The target is a response regulatory domain-containing protein from Pseudomonadaceae, possibly a single domain of it. The site of interest is a mostly helical surface mixing hydrophobic and charged side chains.

Target sequence: MSQNNFLSEEELEALREITETPVRRPVILLVDDDEDVLAEMRELIETAEIDCLTASSAAEALRRITRDESSIDLLVTDLNMEGEGSGLDLVRELNLIGTFLPIIVLSGQAATRDVIEAMRLNVLDFMLKPVEPAYFLRVLSRSL

The binder is a 112-residue nanobody, which starts as: EVQLVESGGGLVQAGGSLRLSCVASGIIFNDFGMAWYRQPPGNERDWVATIARSRTWYADSVKGRFTVSRDNAKNTLYLQMNSLEPEDTATYYCWDVKRDIWGQGTLVTVSS

Here is the predicted structure of the unmutated complex.
């Protein structure tokens, strides 16, 4: 039973104001040029009570980040994307503009030149594809 | 406090079946991921299966033979193991991924 029946109306109003501030779920921006990978990984991410935004290119991802940086908590990007820039280009650009957005990089190959360069750019972590689902969820949990 | 307790391990002949259980206490399961791992004697823990919401994932070595499921009303995670082989011999652990909590393990020994 609660023992807090003696709070003033002013104190109750202050508590109501604080509790009415929404606790938002973490938001991940997931970047991969393969729509099937996006859909599958988004489903996995969302099972963890994490909101997932997607982008299918580095250019789209950069536009979303520059527009909405304060609403994104973590970037997870494939390193090797075709078309409108690579994931490495995305990581380089984000470092140049000085964002504090944590970055996890995915790659299908471990010791490539691009993976080594990405790790020098202060990315939070690197993971090989295909990702182990439980380990991926754990890495996300730690990073948020 | 969350505690995970595995059970259902034992000695079984190759080709046989076992069902492992992992009972959670101290909380109610949510839809966050739960997983089974196994540690063969003298080796590192290997991932076996993961369940999150209604989706499941399996290691290639067990796909088609093992089925992970859960009963949220009973706070219990299951691993149905069929067509067991001697290489399935291991201590099996359940893992609450979000809380990073492991059970104590249950030993499965598959004899030829």
């Amino acid at each position: 039973m609660s023992q807090n029946n003696f709070l003033s109306e002013e104190e109750l109003e202050a508590l109501r104001e604080i509790t009415e501030t929404p606790v938002r779920r973490p938001v991940i921006l997931l970047v991969d040029d393969d729509e099937d990978v996006l859909a599958e990984m988004r489903e996995l991410i969302e099972t963890a009570e994490i909101d997932c935004l997607t982008a299918s290119s580095a250019a789209e991802a950069l536009r979303r980040i520059t527009r909405d940086e304060s609403s994104i908590d973590l970037l997870v990007t494939d390193l090797n994307m075709e078309g409108e820039g690579s994931g490495l280009d995305l990581v380089r650009e984000l470092n140049l503009i000085g964002t504090f957005l944590p970055i996890i990089v995915l790659s299908g190959q471990a010791a490539t030149r691009d993976v080594i360069e990405a790790m020098r750019l202060n990315v939070l972590d690197f993971m090989l594809k295909p990702v182990e689902p439980a380990y991926f969820l754990r890495v996300l949990s730690r990073s948020l | 406090e969350v505690q995970l307790v595995e059970s259902g391990g034992g000695l079984v002949q190759a080709g046989g079946s076992l069902r492992l259980s992992c009972v959670a206490s101290g909380i109610i399961f949510n839809d966050f991921g739960m997983a089974w791992y196994r540690q063969p004697p003298g080796n590192e823990r290997d991932w076996v299966a993961t369940i999150a919401r209604s989706r499941t994932w399996y290691a290639d070595s067990v796909k088609g033979r093992f089925t992970v499921s859960r009963d949220n009303a009973k706070n219990t995670l299951y691993l149905q193991m069929n067509s067991l082989e001697p290489e399935d011999t291991a201590t099996y652990y359940c893992w609450d991924v979000k809380r990073d909590i492991w059970g104590q393990g249950t030993l499965v020994t598959v004899s030829s």

Numbering runs sequentially along each chain, without an antibody scheme. The target's site comprises E40, E43, L44, T47, A48, P133, A134, Y135, L137, R138 and S141 in helices, plus E132 in a loop. All structures and binding outcomes here are computed, not measured. Each step mutates the reference, meaning the best design so far.

## Step 1: N30R

Does N30R raise, lower or preserve predicted binding? It lowers it. The mutation replaces a small neutral amide in CDR1 with a long, positive side chain. Neither design can be placed reliably on the target, so contacts offer no explanation. The starting design remains the reference.

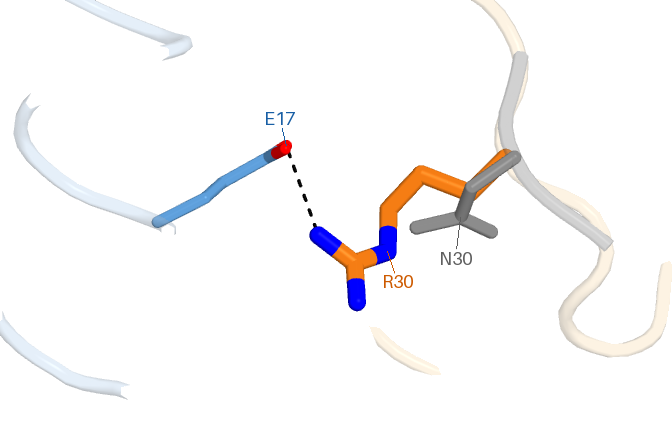
N30R with target E17, showing the old side chain in gray, the new one in orange and the target in blue. The close-ups each come from a single predicted structure, whose polar contacts are dashed; some don't hold up in repeat predictions, and the text doesn't count them.

## Step 2: W95Y

Which is predicted to bind more strongly, W95Y or the reference? The reference, which stays. Tyrosine keeps this CDR3 position aromatic but offers a smaller ring and a hydroxyl. Lost surface could matter, though both poses are too uncertain to show it.

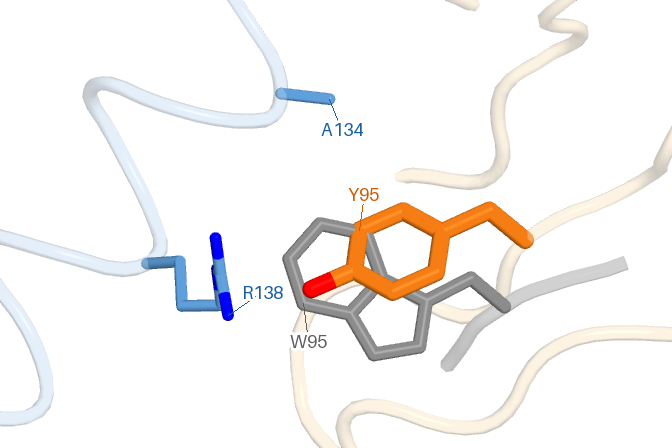
W95Y with target A134 and R138.

## Step 3: D100E

Is D100E likely to gain or lose affinity? It is predicted to lose, and is dropped. Glutamate retains the negative charge in CDR3 while extending it by a methylene. Without a dependable pose, the loss cannot be traced to a contact.

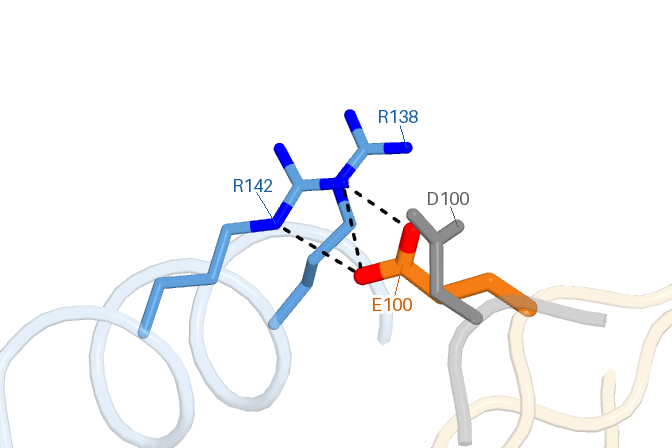
D100E with target R138 and R142.

## Step 4: R55S and D100W

Should R55S with D100W be considered a downgrade? Yes, a predicted downgrade, and neither is kept. CDR2 loses a positive charge, while CDR3 trades a negative one for a bulky ring. The binding geometry is unresolved, and the mutations' effects cannot be separated.

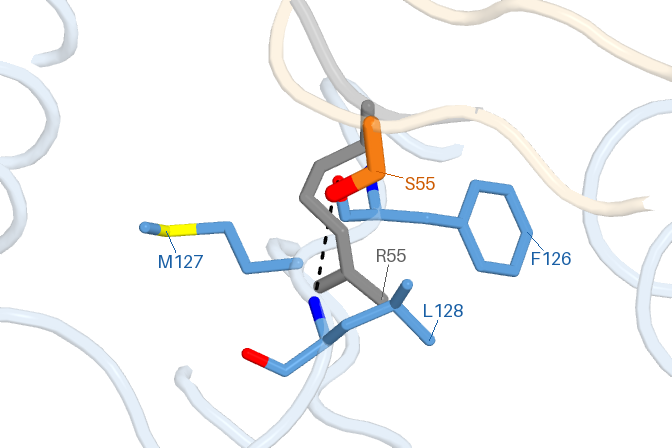
R55S with target F126, M127 and L128.

## Step 5: D100S

Does D100S make the binder less sticky? Yes, according to the prediction, so the reference stands. Serine shortens this CDR3 side chain and removes its charge. The poses remain uncertain, but the results for glutamate and serine together suggest that aspartate's length and charge both matter.

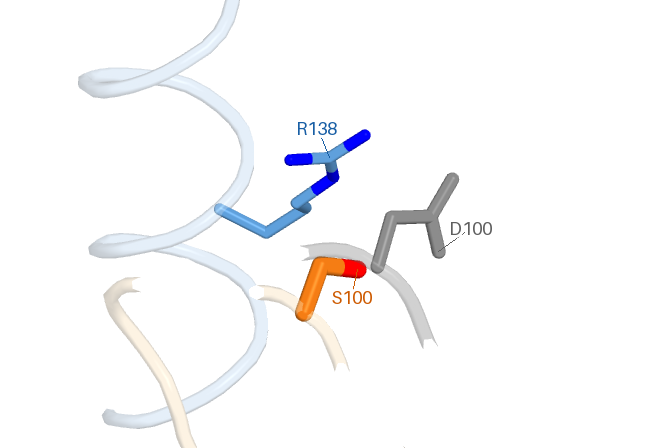
D100S with target R138.

## Step 6: T50R

How does T50R rate as a modification? Most likely harmful to modelled binding, so it is discarded. A compact hydroxyl-bearing residue in CDR2 becomes long and positive. Neither version has a trustworthy placement from which to read a cause.

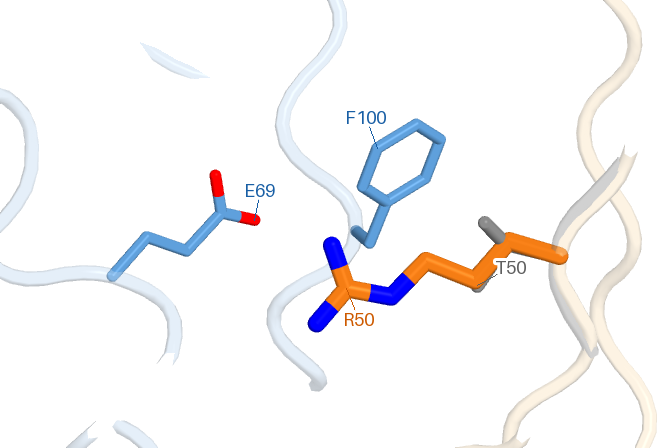
T50R with target E69 and F100.

## Step 7: I28T

Consider I28T: does predicted binding rise, fall or hold? It rises, and the variant becomes the reference. The binder now adopts a credible pose, although T28 in CDR1 makes no consistent contact with the target. Replacing a hydrophobic side chain with a smaller polar one may help indirectly, perhaps through the loop's shape.

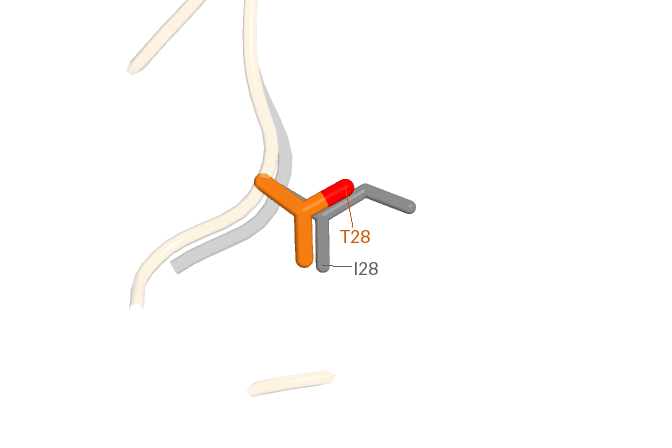
I28T, with no target residue near enough to draw.

## Step 8: R55K and V97A

Which binds more strongly, the reference or a variant with R55K and V97A? The variant is predicted to be stronger, and both mutations are carried forward.

In CDR2, K55 does what arginine did, resting against target E43 and T47 and forming a salt bridge with E43. In CDR3, A97 keeps valine's contact with target A134 and its backbone hydrogen bond to R138, but gives up packing against L137 and R138. Binder A52 also gains contact with target T47. A smaller residue at 97 may let the loops settle better, but neither mutation can be credited alone.

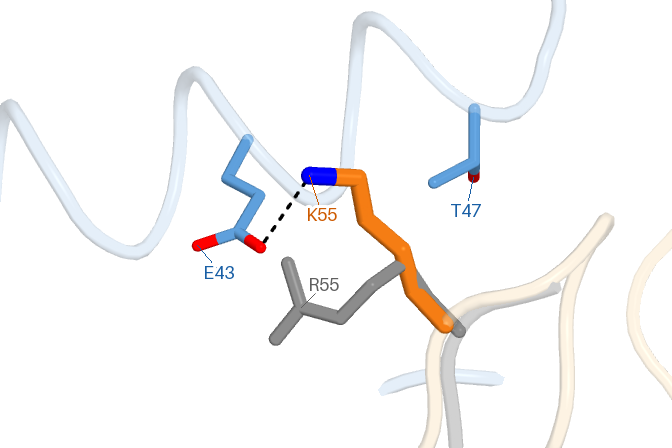
R55K with target E43 and T47.

## Step 9: R53I

Should we expect R53I to gain or lose affinity? A large loss is predicted, and the reference stays. R53 in CDR2 lies against target T47 and forms a salt bridge with E49. With isoleucine, the binder no longer has a reliable pose. A branched hydrocarbon probably suits this acidic neighbourhood poorly.

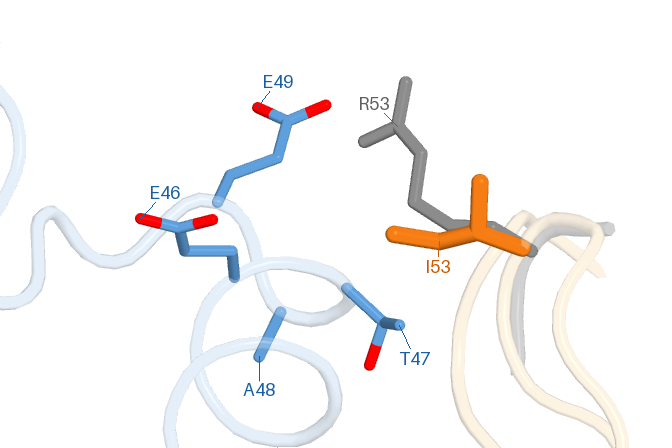
R53I with target E46, T47, A48 and E49.

## Step 10: R53K

Is R53K a downgrade from the reference? No, it is a predicted upgrade and is adopted. Lysine keeps the packing against target T47 but lacks arginine's salt bridge to E49, so that bridge appears dispensable. The contacts do not explain the gain. Taken with isoleucine, the result suggests that this position favors a flexible, positive side chain.

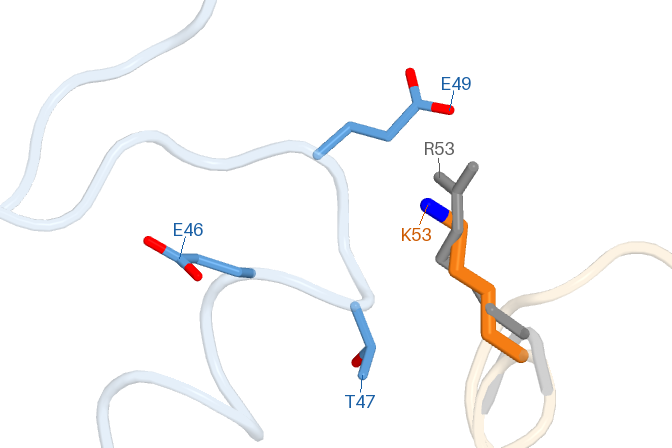
R53K with target E46, T47 and E49.

## Step 11: G33I and K98W

With G33I and K98W, does the binder become less sticky? Yes, far less in the prediction, and both are rejected. G33 in CDR1 only grazes target A134 and L137, while K98 in CDR3 makes a backbone hydrogen bond to target R138. After both are enlarged, no convincing pose remains. Crowding is plausible, but this step cannot assign it to either mutation.

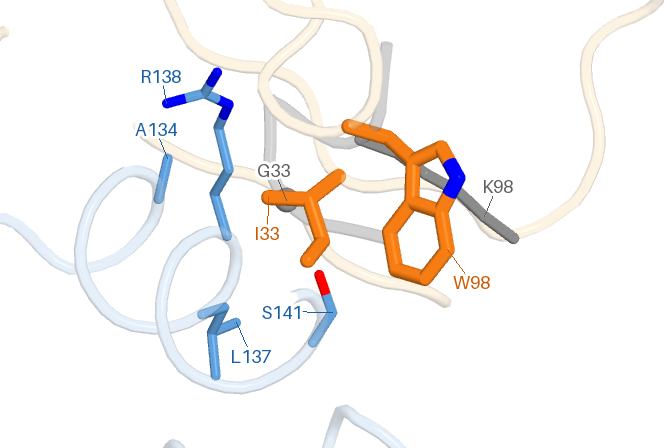
G33I and K98W with target A134, L137, R138 and S141.

## Step 12: G33L

How should G33L be rated? Very harmful to predicted binding, so glycine stays. Its light contact with target A134 and L137 might look like room for a hydrophobic side chain, yet leucine leaves the binder without a settled placement. Glycine probably permits a close approach or a backbone shape that larger residues prevent, which would also fit the variant containing G33I.

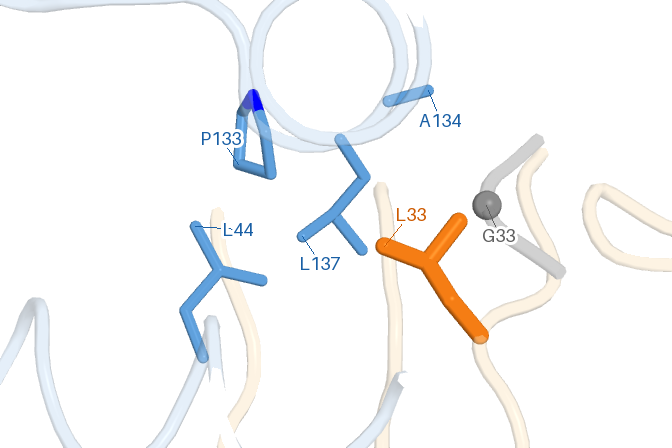
G33L with target L44, P133, A134 and L137.

## Step 13: K55R and A97V

Do K55R and A97V together raise, lower or preserve predicted binding? They lower it sharply, and the reference is unchanged.

This reverses step 8 in a binder that now carries K53. R55 retains lysine's packing against target E43 and T47 and the E43 salt bridge. V97 still meets target A134 and adds L137 and R138, but loses the backbone hydrogen bond to R138. Elsewhere, binder F32 leaves target R138, binder T50 loses its hydrogen bond to target E132, and binder A52 leaves target T47. Extra local packing seems to cost the wider fit, although the mutations are again not separated.

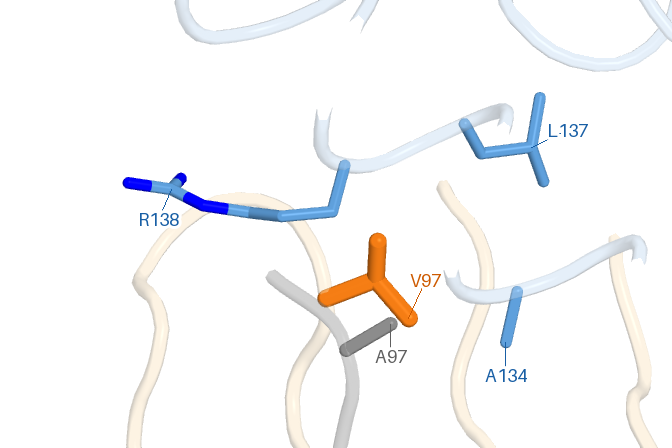
A97V with target A134, L137 and R138.

## Step 14: T50R

Is T50R likely to gain or lose affinity in the current reference? It is expected to lose a great deal, and is dropped again. This time threonine's role is visible: it hydrogen-bonds to target E132 and sits against P133 and A134. Arginine could in principle pair with that glutamate, but the variant has no dependable pose. The side chain is probably too long for the space.

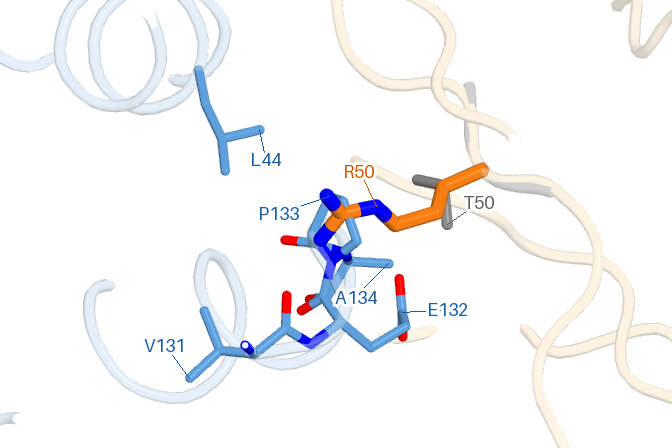
T50R with target L44, V131, E132, P133 and A134.

## Step 15: F32L and D100Q

Does F32L with D100Q count as a downgrade? Yes, a severe one by prediction, and neither is retained. F32 in CDR1 lies against target L137, R138 and S141, while binder D100 packs against R138 and forms a salt bridge with it. The variant cannot be positioned with confidence. Removing both a ring and a negative charge probably undermines the fit around R138, though each mutation's share is unknown.

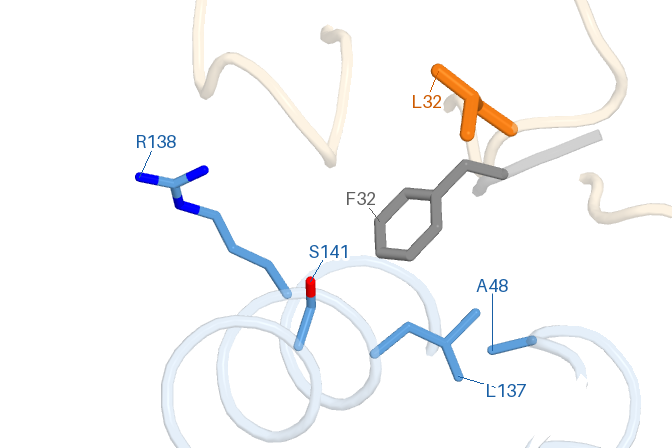
F32L with target A48, L137, R138 and S141.

## Step 16: S54D

Does S54D leave the binder less sticky? No, it is predicted to be stickier and becomes the reference. Neither serine nor aspartate at this CDR2 position touches the target consistently, so direct contacts do not account for the gain. A negative charge between binder K53 and K55 might help organize the loop.

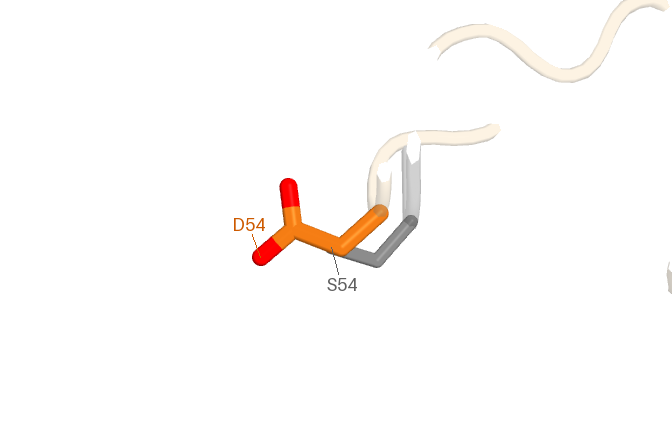
S54D, with no target residue near enough to draw.

## Step 17: A97W

Ranking A97W against the reference, which binds more strongly? The reference, by a wide predicted margin, so alanine stays. Tryptophan preserves the contact with target A134 and the backbone hydrogen bond to R138, and adds packing against L137 and R138. However, binder F32 loses its contacts with target L137, R138 and S141. The large ring appears to displace F32, echoing the F32 contact lost in step 13.

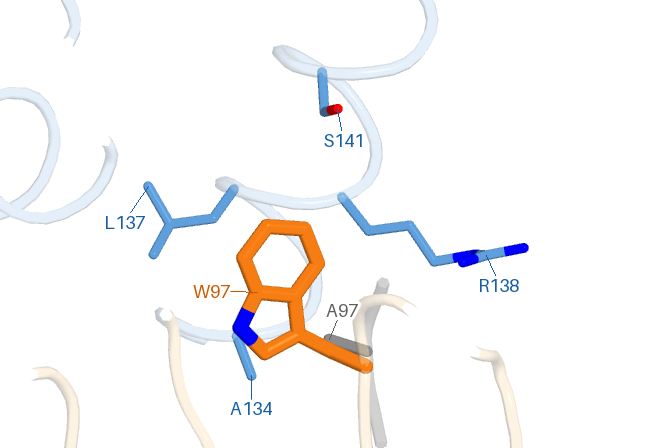
A97W with target A134, L137, R138 and S141.

## What the target favors

The best design comes from step 16 and carries I28T, R53K, S54D, R55K and V97A. It is predicted to bind far better than the start, with a confidently modelled interface.

Final sequence: EVQLVESGGGLVQAGGSLRLSCVASGITFNDFGMAWYRQPPGNERDWVATIAKDKTWYADSVKGRFTVSRDNAKNTLYLQMNSLEPEDTATYYCWDAKRDIWGQGTLVTVSS

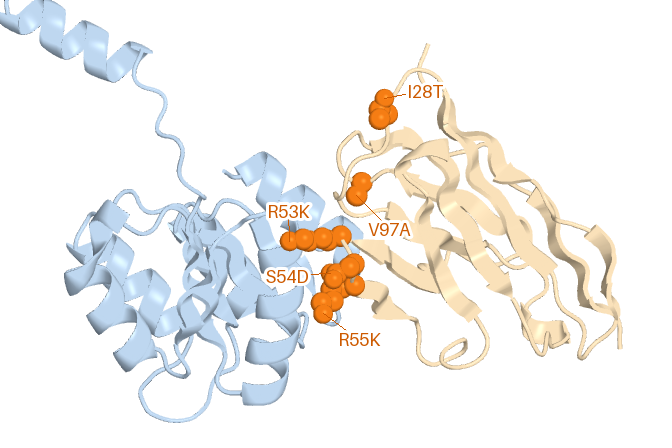
The final complex, with the target in pale blue, the binder in pale orange and side chains that differ from the start as orange spheres.

The predictions favor a binder that surrounds target R138 with aromatic surface, backbone hydrogen bonds and a negative charge. Binder F32 covers target A48, L137, R138 and S141, while binder W95 meets A134, Y135 and R138. Binder A97 and K98 supply the backbone hydrogen bonds, and the short acid D100 supplies the salt bridge.

Target E132 takes hydrogen bonds from binder T50 and the framework residues Y37 and W47, so donors suit these positions, with a compact one at 50. Nearby, the ring of binder W57 covers target L44 and P133.

Along the helix bearing target E43 and T47, the best design uses a small A52 and flexible lysines at binder positions 53 and 55, with K55 pairing with E43. Binder T28 and D54 are also favored, despite lacking steady target contacts.

The predictions argue against bulk at binder positions 33, 50 and 97, a branched hydrophobic residue at 53, and the tested replacements for W95 and D100. Against this surface, they favor keeping those small residues small, probably because that leaves neighbouring side chains free to reach the target.